# Reading a nanobody interface on ParE toxin

A glutamate stands out from one helix of the ParE toxin of Algoriphagus, a charged residue beside a patch of leucines and aromatic rings. This helical surface and a neighbouring strand make up the site on our target, the toxin of a type II toxin-antitoxin system, parDE.

Target sequence: MNHQVLLKPEAEIDLREIFEWYDGKMLGLGDKFLEDFYSKINQVKNFPHSYQVHYKKFRFAFLTKFPVSIHFVIEERRVAVLGIFPTAGNPANWS

Starting nanobody (VHH) sequence: QVQLVETGGGLVQPGGSLRLSCTASGYLFIIYGMNWVRQAPGKGLEWLSGISPDGSSTYYVDSVKGRFTISRDNAKNTLYLQMNSLQPDDTAVYFCARAGYIGDVGDLAYWGQGTQVTVSS

Folding the sequences together gives this model.
Amino acid sequence: MNHQVLLKPEAEIDLREIFEWYDGKMLGLGDKFLEDFYSKINQVKNFPHSYQVHYKKFRFAFLTKFPVSIHFVIEERRVAVLGIFPTAGNPANWS
Amino acid sequence: QVQLVETGGGLVQPGGSLRLSCTASGYLFIIYGMNWVRQAPGKGLEWLSGISPDGSSTYYVDSVKGRFTISRDNAKNTLYLQMNSLQPDDTAVYFCARAGYIGDVGDLAYWGQGTQVTVSS
Repeated sequence: MNHQVLLKPEAEIDLREIFEWYDGKMLGLGDKFLEDFYSKINQVKNFPHSYQVHYKKFRFAFLTKFPVSIHFVIEERRVAVLGIFPTAGNPANWS
Repeated sequence: QVQLVETGGGLVQPGGSLRLSCTASGYLFIIYGMNWVRQAPGKGLEWLSGISPDGSSTYYVDSVKGRFTISRDNAKNTLYLQMNSLQPDDTAVYFCARAGYIGDVGDLAYWGQGTQVTVSS
């Protein structure tokens, strides 16, 4: 069953900032990051319960090509993305 | 915060053309579908057109097909509506609106304040 994907306000900010950071390092790198993000979101929306609960009801999905994780919960008919976080090696200006 | 600002409205004669713009800020524009909706004086809201996040799919209500063209420039965070062959019953306040779910076009969650279009002879 497909779930619609809602970005909570903090996750919207996270995604925009990561996109802008990669695209600022190299023109077009933000687009490649988004391709990886969309690919993972598509997997999550199709099989959200295949991701283990790690803390309370939060689940994590890791991008394949970029060191970024998607932090989400499953709600009735949607996946709510609560945050998007660099995992390691990202620049210090993610303050 | 999501902010949508419509511009380009005005007074135009029947048969004329107008191009509306909607500038988006406060979110990553390129991951959401966008829509145009209008409200004529004393009438309800009428959905007109929608466009997918990458612009590859466009949708129109039958009454505007062939006359109106939705487009977007993702580099400029801007949505457009080209309106041709305008008639008096196109007179309305025109709103841009953003989908609530990523990748989707419908389920409108955020709205601009609107721009007035008046078509009069």

All structures and binding effects here are computed, and only experiments could confirm them. Residues are numbered sequentially along each chain, not by an antibody scheme. Every substitution is in the nanobody, and each mutant is compared with its parent, the best design up to that point.

## Tyr32Asn

Tyr32 in CDR1 lies against the target's Glu12 and hydrogen bonds to it. Can asparagine, also a hydrogen bond donor, do the same job?

The mutant is predicted to bind far worse, and it cannot be placed reliably on the target. Asparagine probably lacks the reach and the flat surface of the ring. Tyr32 stays.

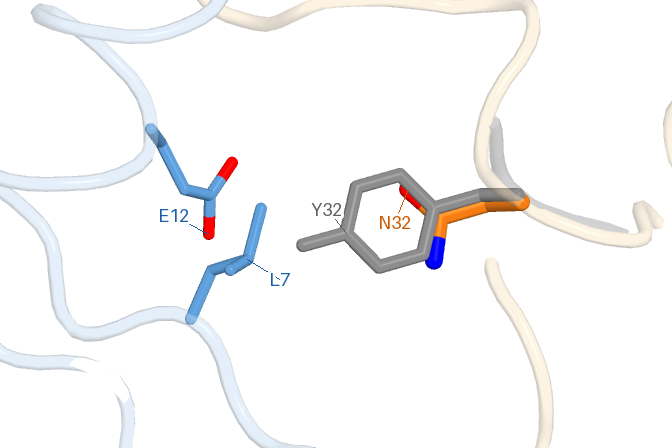
Tyr32Asn is overlaid on the parent's pose, with the old side chain in gray, the new one in orange and target residues Leu7 and Glu12 in blue. Throughout, dashed lines are the polar contacts of just the one model drawn; the text goes by what most predictions agree on, which may be fewer bonds.

## Pro53Gln and Gly100Glu

Pro53 in CDR2 makes no lasting contact with the target, and Gly100 in CDR3 only grazes the target's Leu6. What happens when both become longer, polar residues?

Predicted affinity increases, and this mutant becomes the parent. Gln53 now rests on the target's Tyr38, as does the nanobody's Ile102, while Glu100 still only brushes Leu6. Better coverage of Tyr38 may explain the gain, though neither substitution can be credited alone.

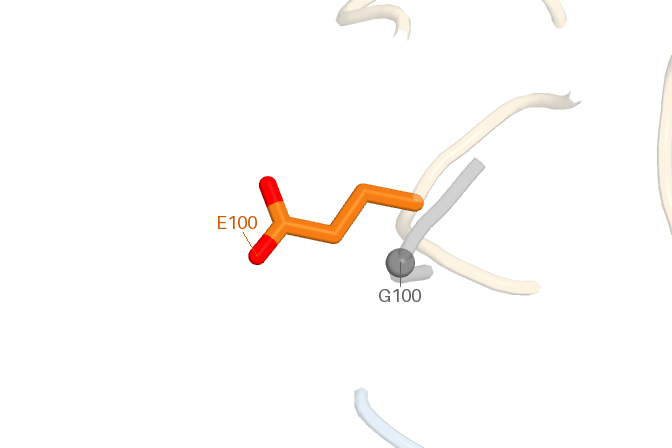
Gly100Glu is shown with no target residue near enough to draw.

## Ile30Leu and Ile31Pro

In CDR1, Ile30 touches the target's Phe19 and Leu34. Ile31 meets the target's Leu15 and Tyr38, with a backbone hydrogen bond to the latter. How do leucine and proline, both nonpolar, fare here?

Together they are predicted to destabilize the complex greatly, and no dependable binding mode emerges. Proline restricts the backbone and may distort the loop, although leucine could share the blame. Both isoleucines remain.

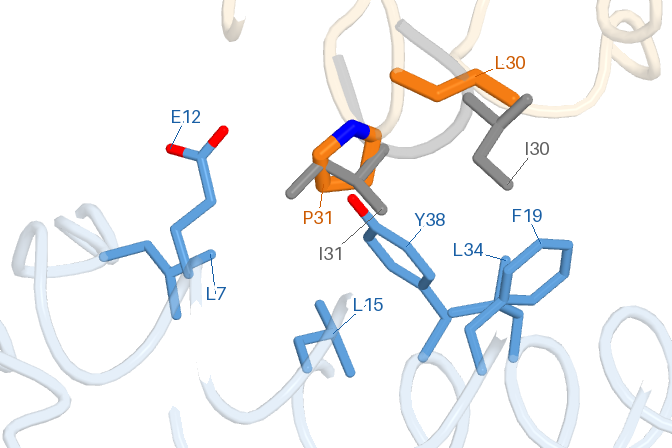
Ile30Leu and Ile31Pro are overlaid on the parent's pose near target residues including Leu15, Phe19, Leu34 and Tyr38.

## Ile31Asp

Suppose Ile31 changes alone. Can aspartate take its place against the target's Leu15 and Tyr38?

This is a much poorer predicted binder, with no well-defined position on the target, and it is set aside. Burying a carboxylate among nonpolar side chains is probably costly, and the target's nearby Glu12 may repel it.

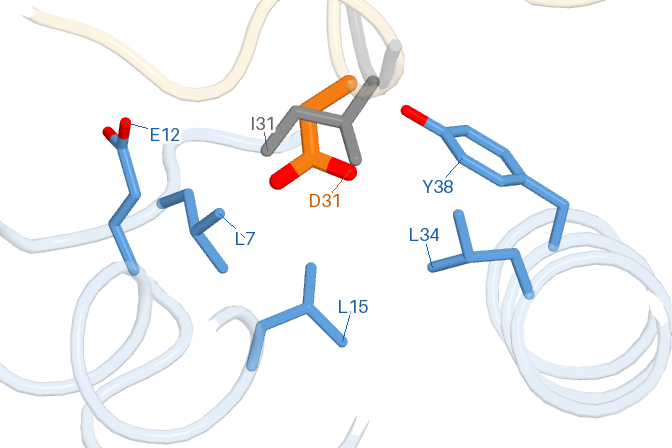
Ile31Asp is overlaid on the parent's pose among target residues Leu7, Glu12, Leu15, Leu34 and Tyr38.

## Gln53His

Gln53 leans on the target's Tyr38. What does exchanging its flexible amide for a histidine ring do?

The substitution is predicted to stabilize the complex and is carried forward. His53 touches the same tyrosine, while the nanobody's Ile102 loses its contact there. The contacts alone do not explain the gain, but a compact polar ring may fit Tyr38 more snugly.

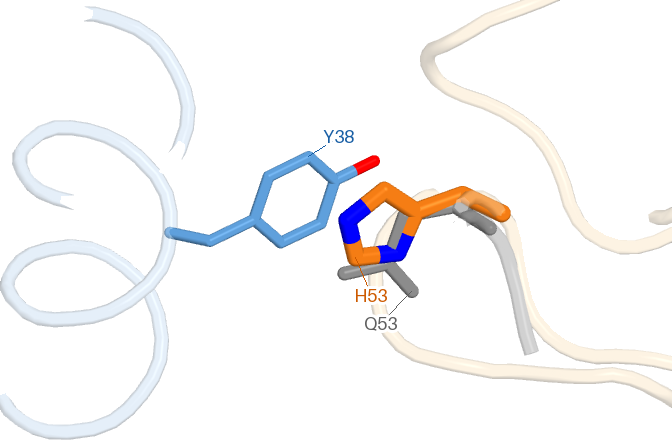
Gln53His appears beside the target's Tyr38.

## Tyr101His

Tyr101 in CDR3 lies across Gln4, Val5 and Leu6 of the target's strand. Does histidine suit this position?

Predicted affinity decreases, so the parent keeps its tyrosine. His101 touches the same residues, but the nanobody's Asp107 loses its hydrogen bond to Gln4. The cost may therefore arise indirectly, through a shift elsewhere in the loop.

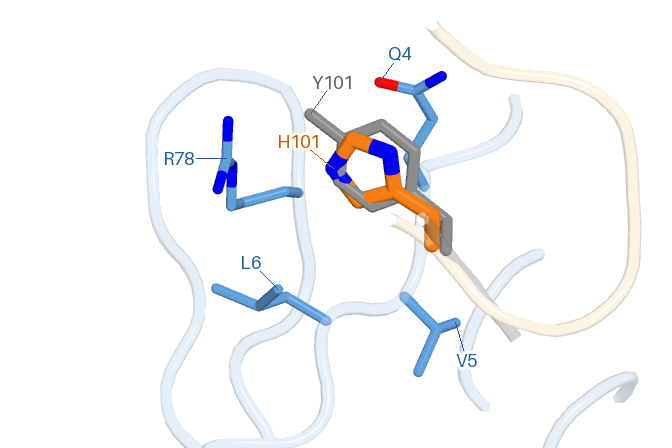
Tyr101His is shown with target residues Gln4, Val5, Leu6 and Arg78.

## Ile31Leu

In the current parent, Ile31 contacts the target's Leu15, Leu34 and Tyr38 and makes a backbone hydrogen bond to Tyr38. Leucine has the same atoms, differently branched. Does the difference matter?

The mutant is predicted to bind worse and is dropped. Leu31 keeps the hydrogen bond and the Leu15 contact, but trades packing against Leu34 and Tyr38 for the target's Glu12. This position apparently depends on shape as well as hydrophobicity.

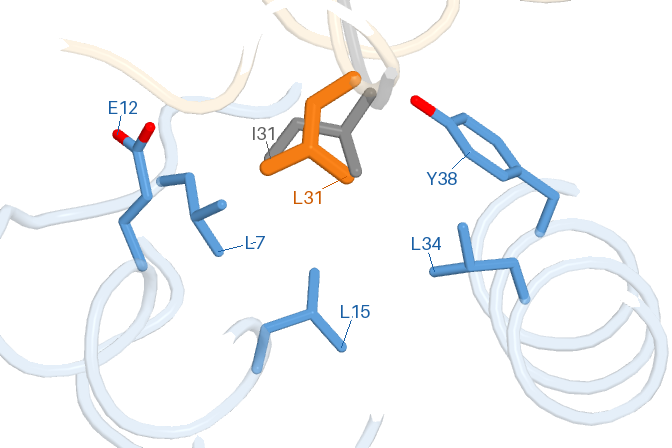
Ile31Leu sits among target residues Leu7, Glu12, Leu15, Leu34 and Tyr38.

## His53Gln and Asp104Glu

His53 rests on the target's Tyr38, and Asp104 in CDR3 forms a salt bridge with the target's Lys45. What if glutamine returns and the acid grows by one methylene?

Predicted affinity decreases sharply, the docking becomes uncertain, and the parent stands. An earlier parent docked with Gln53 and differs from this mutant only at position 104, which points to the longer acid. Keeping the charge seems insufficient when its placement changes.

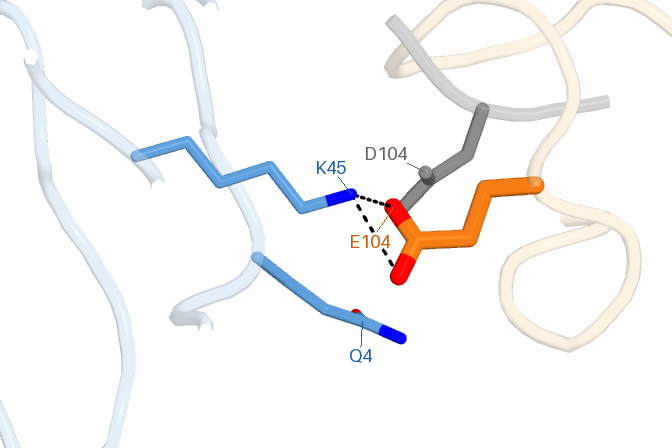
Asp104Glu is drawn with the target's Gln4 and Lys45.

## Asp104Trp

Can a large aromatic surface stand in for the salt bridge between Asp104 and the target's Lys45?

The tryptophan mutant is a poorer predicted binder, so aspartate stays. Trp104 settles against the target's Gln4, a contact that probably does not repay the lost charge pair.

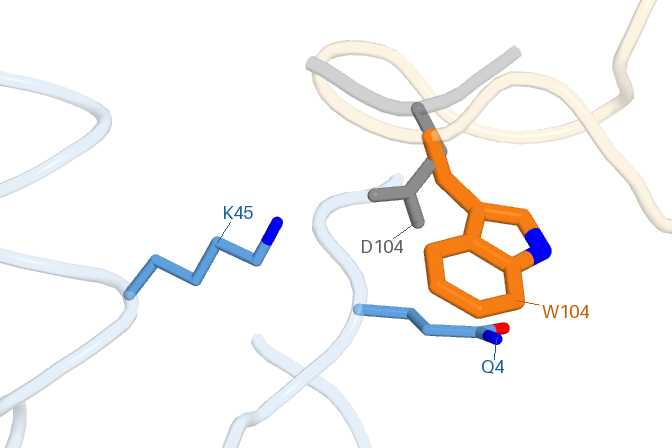
Asp104Trp is drawn with the target's Gln4 and Lys45.

## Leu28Phe

Leu28 in CDR1 touches Leu15 and Arg16 on the target's helix and makes a backbone hydrogen bond to its Glu12. How does the bulkier phenylalanine fare?

It is predicted to bind far better, and the mutant becomes the parent. Phe28 preserves those contacts and adds packing against the target's Glu12 and Phe19, while the nanobody's Ile102 regains the target's Tyr38. The broad ring likely covers successive helical turns more fully, with Phe19 as an aromatic partner.

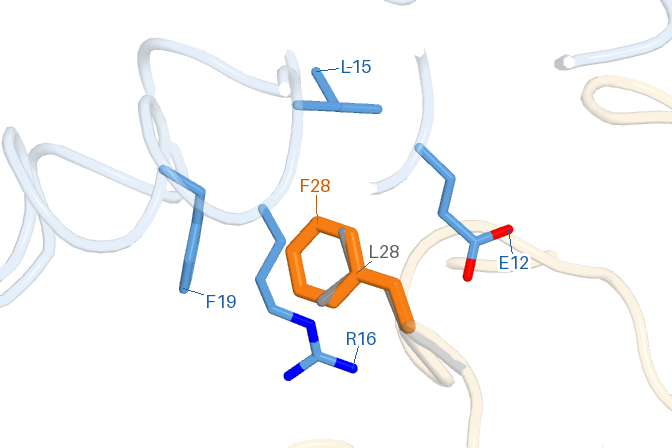
Leu28Phe is shown with target residues Glu12, Leu15, Arg16 and Phe19.

## His53Phe and Asp104Ser

His53 still meets the target's Tyr38, and Asp104 pairs with the target's Lys45. What follows if the ring becomes nonpolar and the acid becomes a small, neutral serine?

The pair is predicted to destabilize the complex and is not kept. Phe53 stays on Tyr38, but Ser104 scarcely reaches the target's Gln4 and Lys45. The missing salt bridge is a plausible cause, though the effect of Phe53 cannot be separated from it.

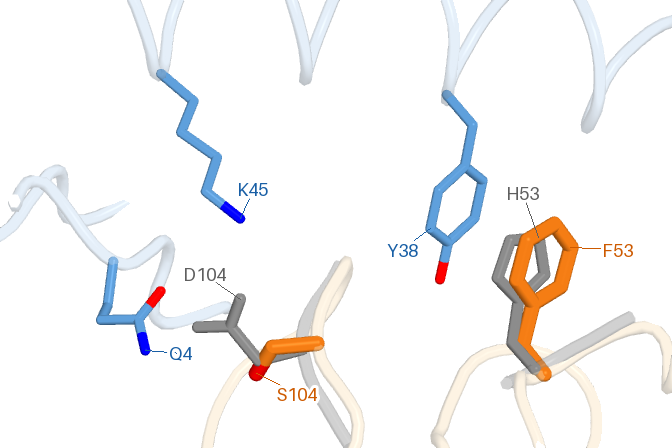
His53Phe and Asp104Ser appear with target residues Gln4, Tyr38 and Lys45.

## Phe28Ile

Phe28 spans the target's Glu12, Leu15, Arg16 and Phe19. Can a branched aliphatic side chain serve as well?

Isoleucine gives a far poorer predicted binder, and Phe28 is retained. Ile28 keeps the backbone hydrogen bond to Glu12 but packs only against Leu15 and Arg16. Elsewhere in the nanobody, Ile30 loses Phe19 and Ile102 loses the target's Tyr38, although Gly103 gains a backbone hydrogen bond to that tyrosine. The ring seems both to cover the helix and to help seat other residues.

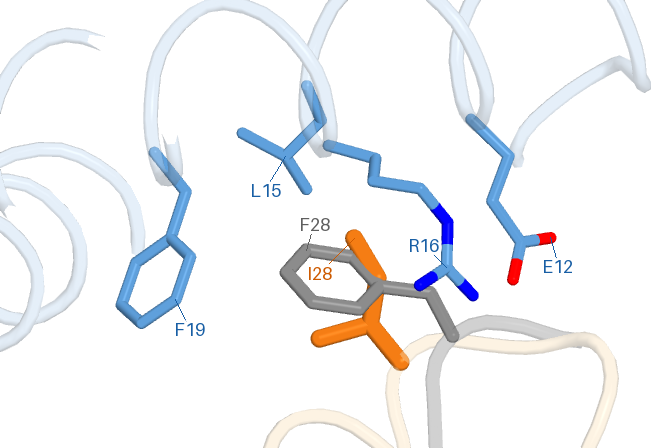
Phe28Ile is shown with target residues Glu12, Leu15, Arg16 and Phe19.

## Tyr101Thr and Ile102Leu

Tyr101 covers the target's Gln4, Val5 and Leu6. Ile102 pairs backbone to backbone with Val5 and nestles among the target's Val5, Leu7, Phe37, Tyr38 and Ile41. What comes of changing both?

Predicted affinity is essentially unchanged, and the parent is kept. Thr101 holds the same strand contacts, and Leu102 retains the backbone bond but packs against only Val5 and Phe37. The nanobody's Glu100 now rests on Leu6, while its Ile31 loses packing against Tyr38, its Asp104 the salt bridge, and its Asp107 the bond to Gln4.

These losses do not account for an even result. Threonine's preference for extended backbones may compensate, but that remains a guess.

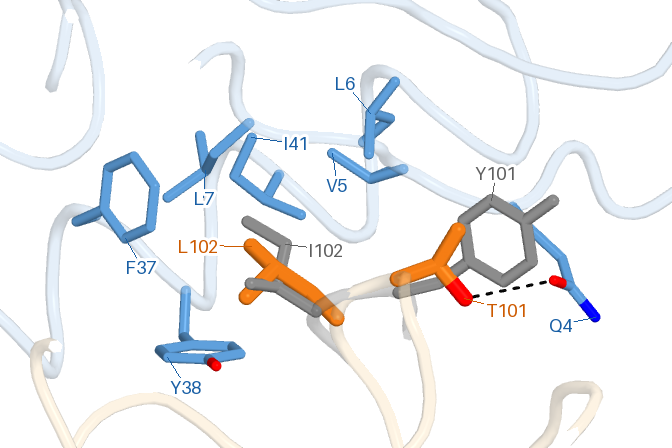
Tyr101Thr and Ile102Leu appear with target residues Gln4, Val5, Leu6, Leu7, Phe37, Tyr38 and Ile41.

## Tyr32His

Tyr32 offers the target's Glu12 both a ring and a hydrogen bond. Histidine can offer both too, so are they interchangeable?

The histidine mutant is predicted to bind worse and is discarded. His32 keeps both interactions, but the nanobody's Ile31 and Ile102 stop packing against the target's Tyr38. Ile31 picks up Glu12, and the nanobody's Asp104 gains a hydrogen bond to the target's Gln4. The shorter side chain may draw the binder toward Glu12 at the expense of Tyr38.

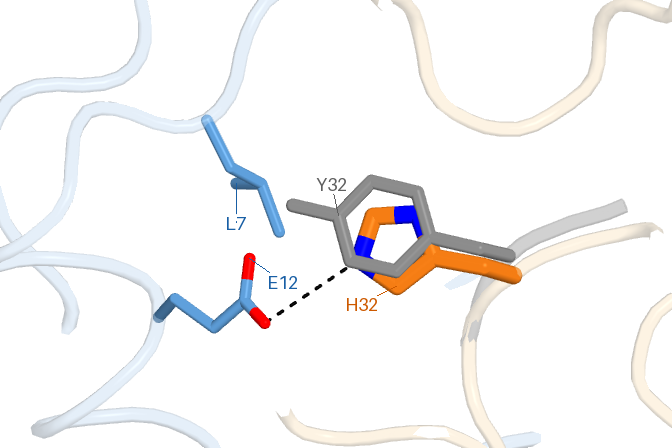
Tyr32His is drawn beside the target's Leu7 and Glu12.

## Tyr27Arg

Tyr27 in CDR1 only skims the target's Glu12 and Arg16. What does a positive charge do here?

Predicted affinity decreases, and Tyr27 stays. Arg27 lies against Glu12 and forms a salt bridge with it, so the contacts do not explain the decline. The cost of shedding water, or repulsion from Arg16, may outweigh the new pair.

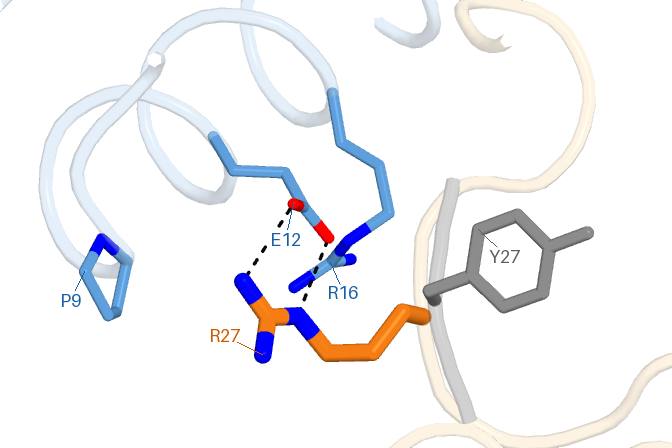
Tyr27Arg is shown with target residues Pro9, Glu12 and Arg16.

## Phe28Glu and Ile31Tyr

Phe28 covers the target's helix from Glu12 to Phe19, and Ile31 fits among the target's Leu15, Leu34 and Tyr38. What if the first becomes acidic and the second aromatic?

The substitutions are predicted to destabilize the complex severely, leaving no trustworthy arrangement to inspect, and neither is kept. Glutamate may be repelled by Glu12 and tyrosine may be too bulky, but their effects cannot be told apart.

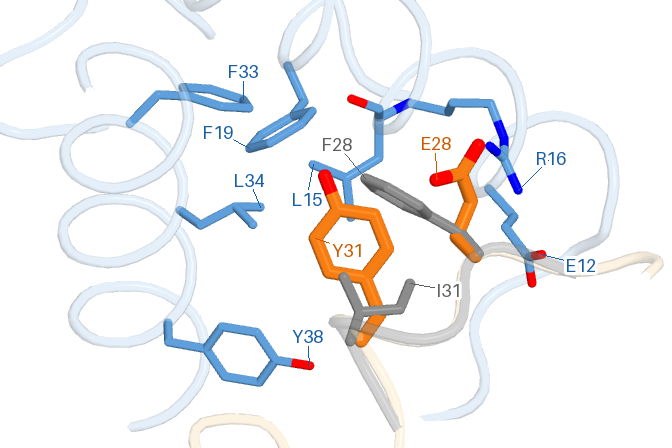
Phe28Glu and Ile31Tyr are overlaid on the parent's pose near target residues including Glu12, Leu15, Phe19, Leu34 and Tyr38.

## Leu28Phe, Pro53His and Gly100Glu together

The best design of the series carries these three substitutions. It is predicted to bind far better than the starting nanobody, with a confidently modelled interface.

Final sequence: QVQLVETGGGLVQPGGSLRLSCTASGYFFIIYGMNWVRQAPGKGLEWLSGISHDGSSTYYVDSVKGRFTISRDNAKNTLYLQMNSLQPDDTAVYFCARAEYIGDVGDLAYWGQGTQVTVSS

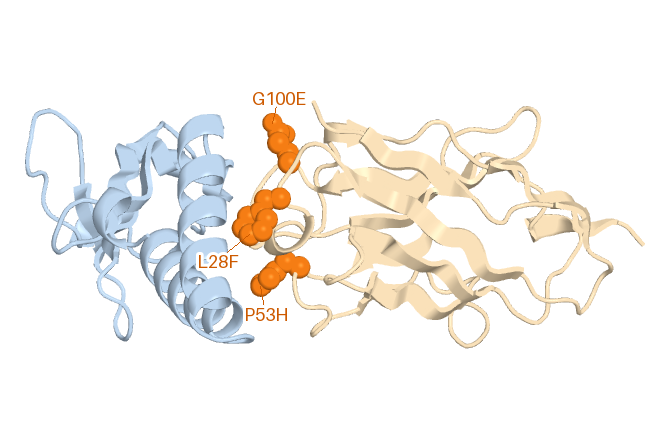
The whole final complex has the target in pale blue and the nanobody in pale orange, with side chains that differ from the start as orange spheres.

## What this target wants from a binder

On the target's helices, the predictions favor a closely fitted, largely hydrophobic CDR1. Phenylalanine at position 28 reaches from Glu12 to Phe19, isoleucine at 31 fits among Leu15, Leu34 and Tyr38, and tyrosine at 32 hydrogen bonds to Glu12. The nanobody's Ile30 extends this patch, though it is never varied alone. In CDR2, histidine at 53 is preferred to glutamine against the target's Tyr38.

Along the target's strand, the favored CDR3 pairs its backbone with Val5 and carries an aliphatic side chain at 102. Tyrosine is preferred to histidine at 101, although threonine is tolerated alongside Leu102. Aspartate is the favored residue at 104, facing the target's Lys45, even though one mutant loses that salt bridge at no net predicted cost.

The predictions argue against acids or proline in the hydrophobic part of CDR1, smaller residues at 28 and 32, arginine at 27 and a longer acid at 104. Even conservative substitutions can lower predicted affinity here, so each side chain should be chosen for its shape and reach as well as its chemical class.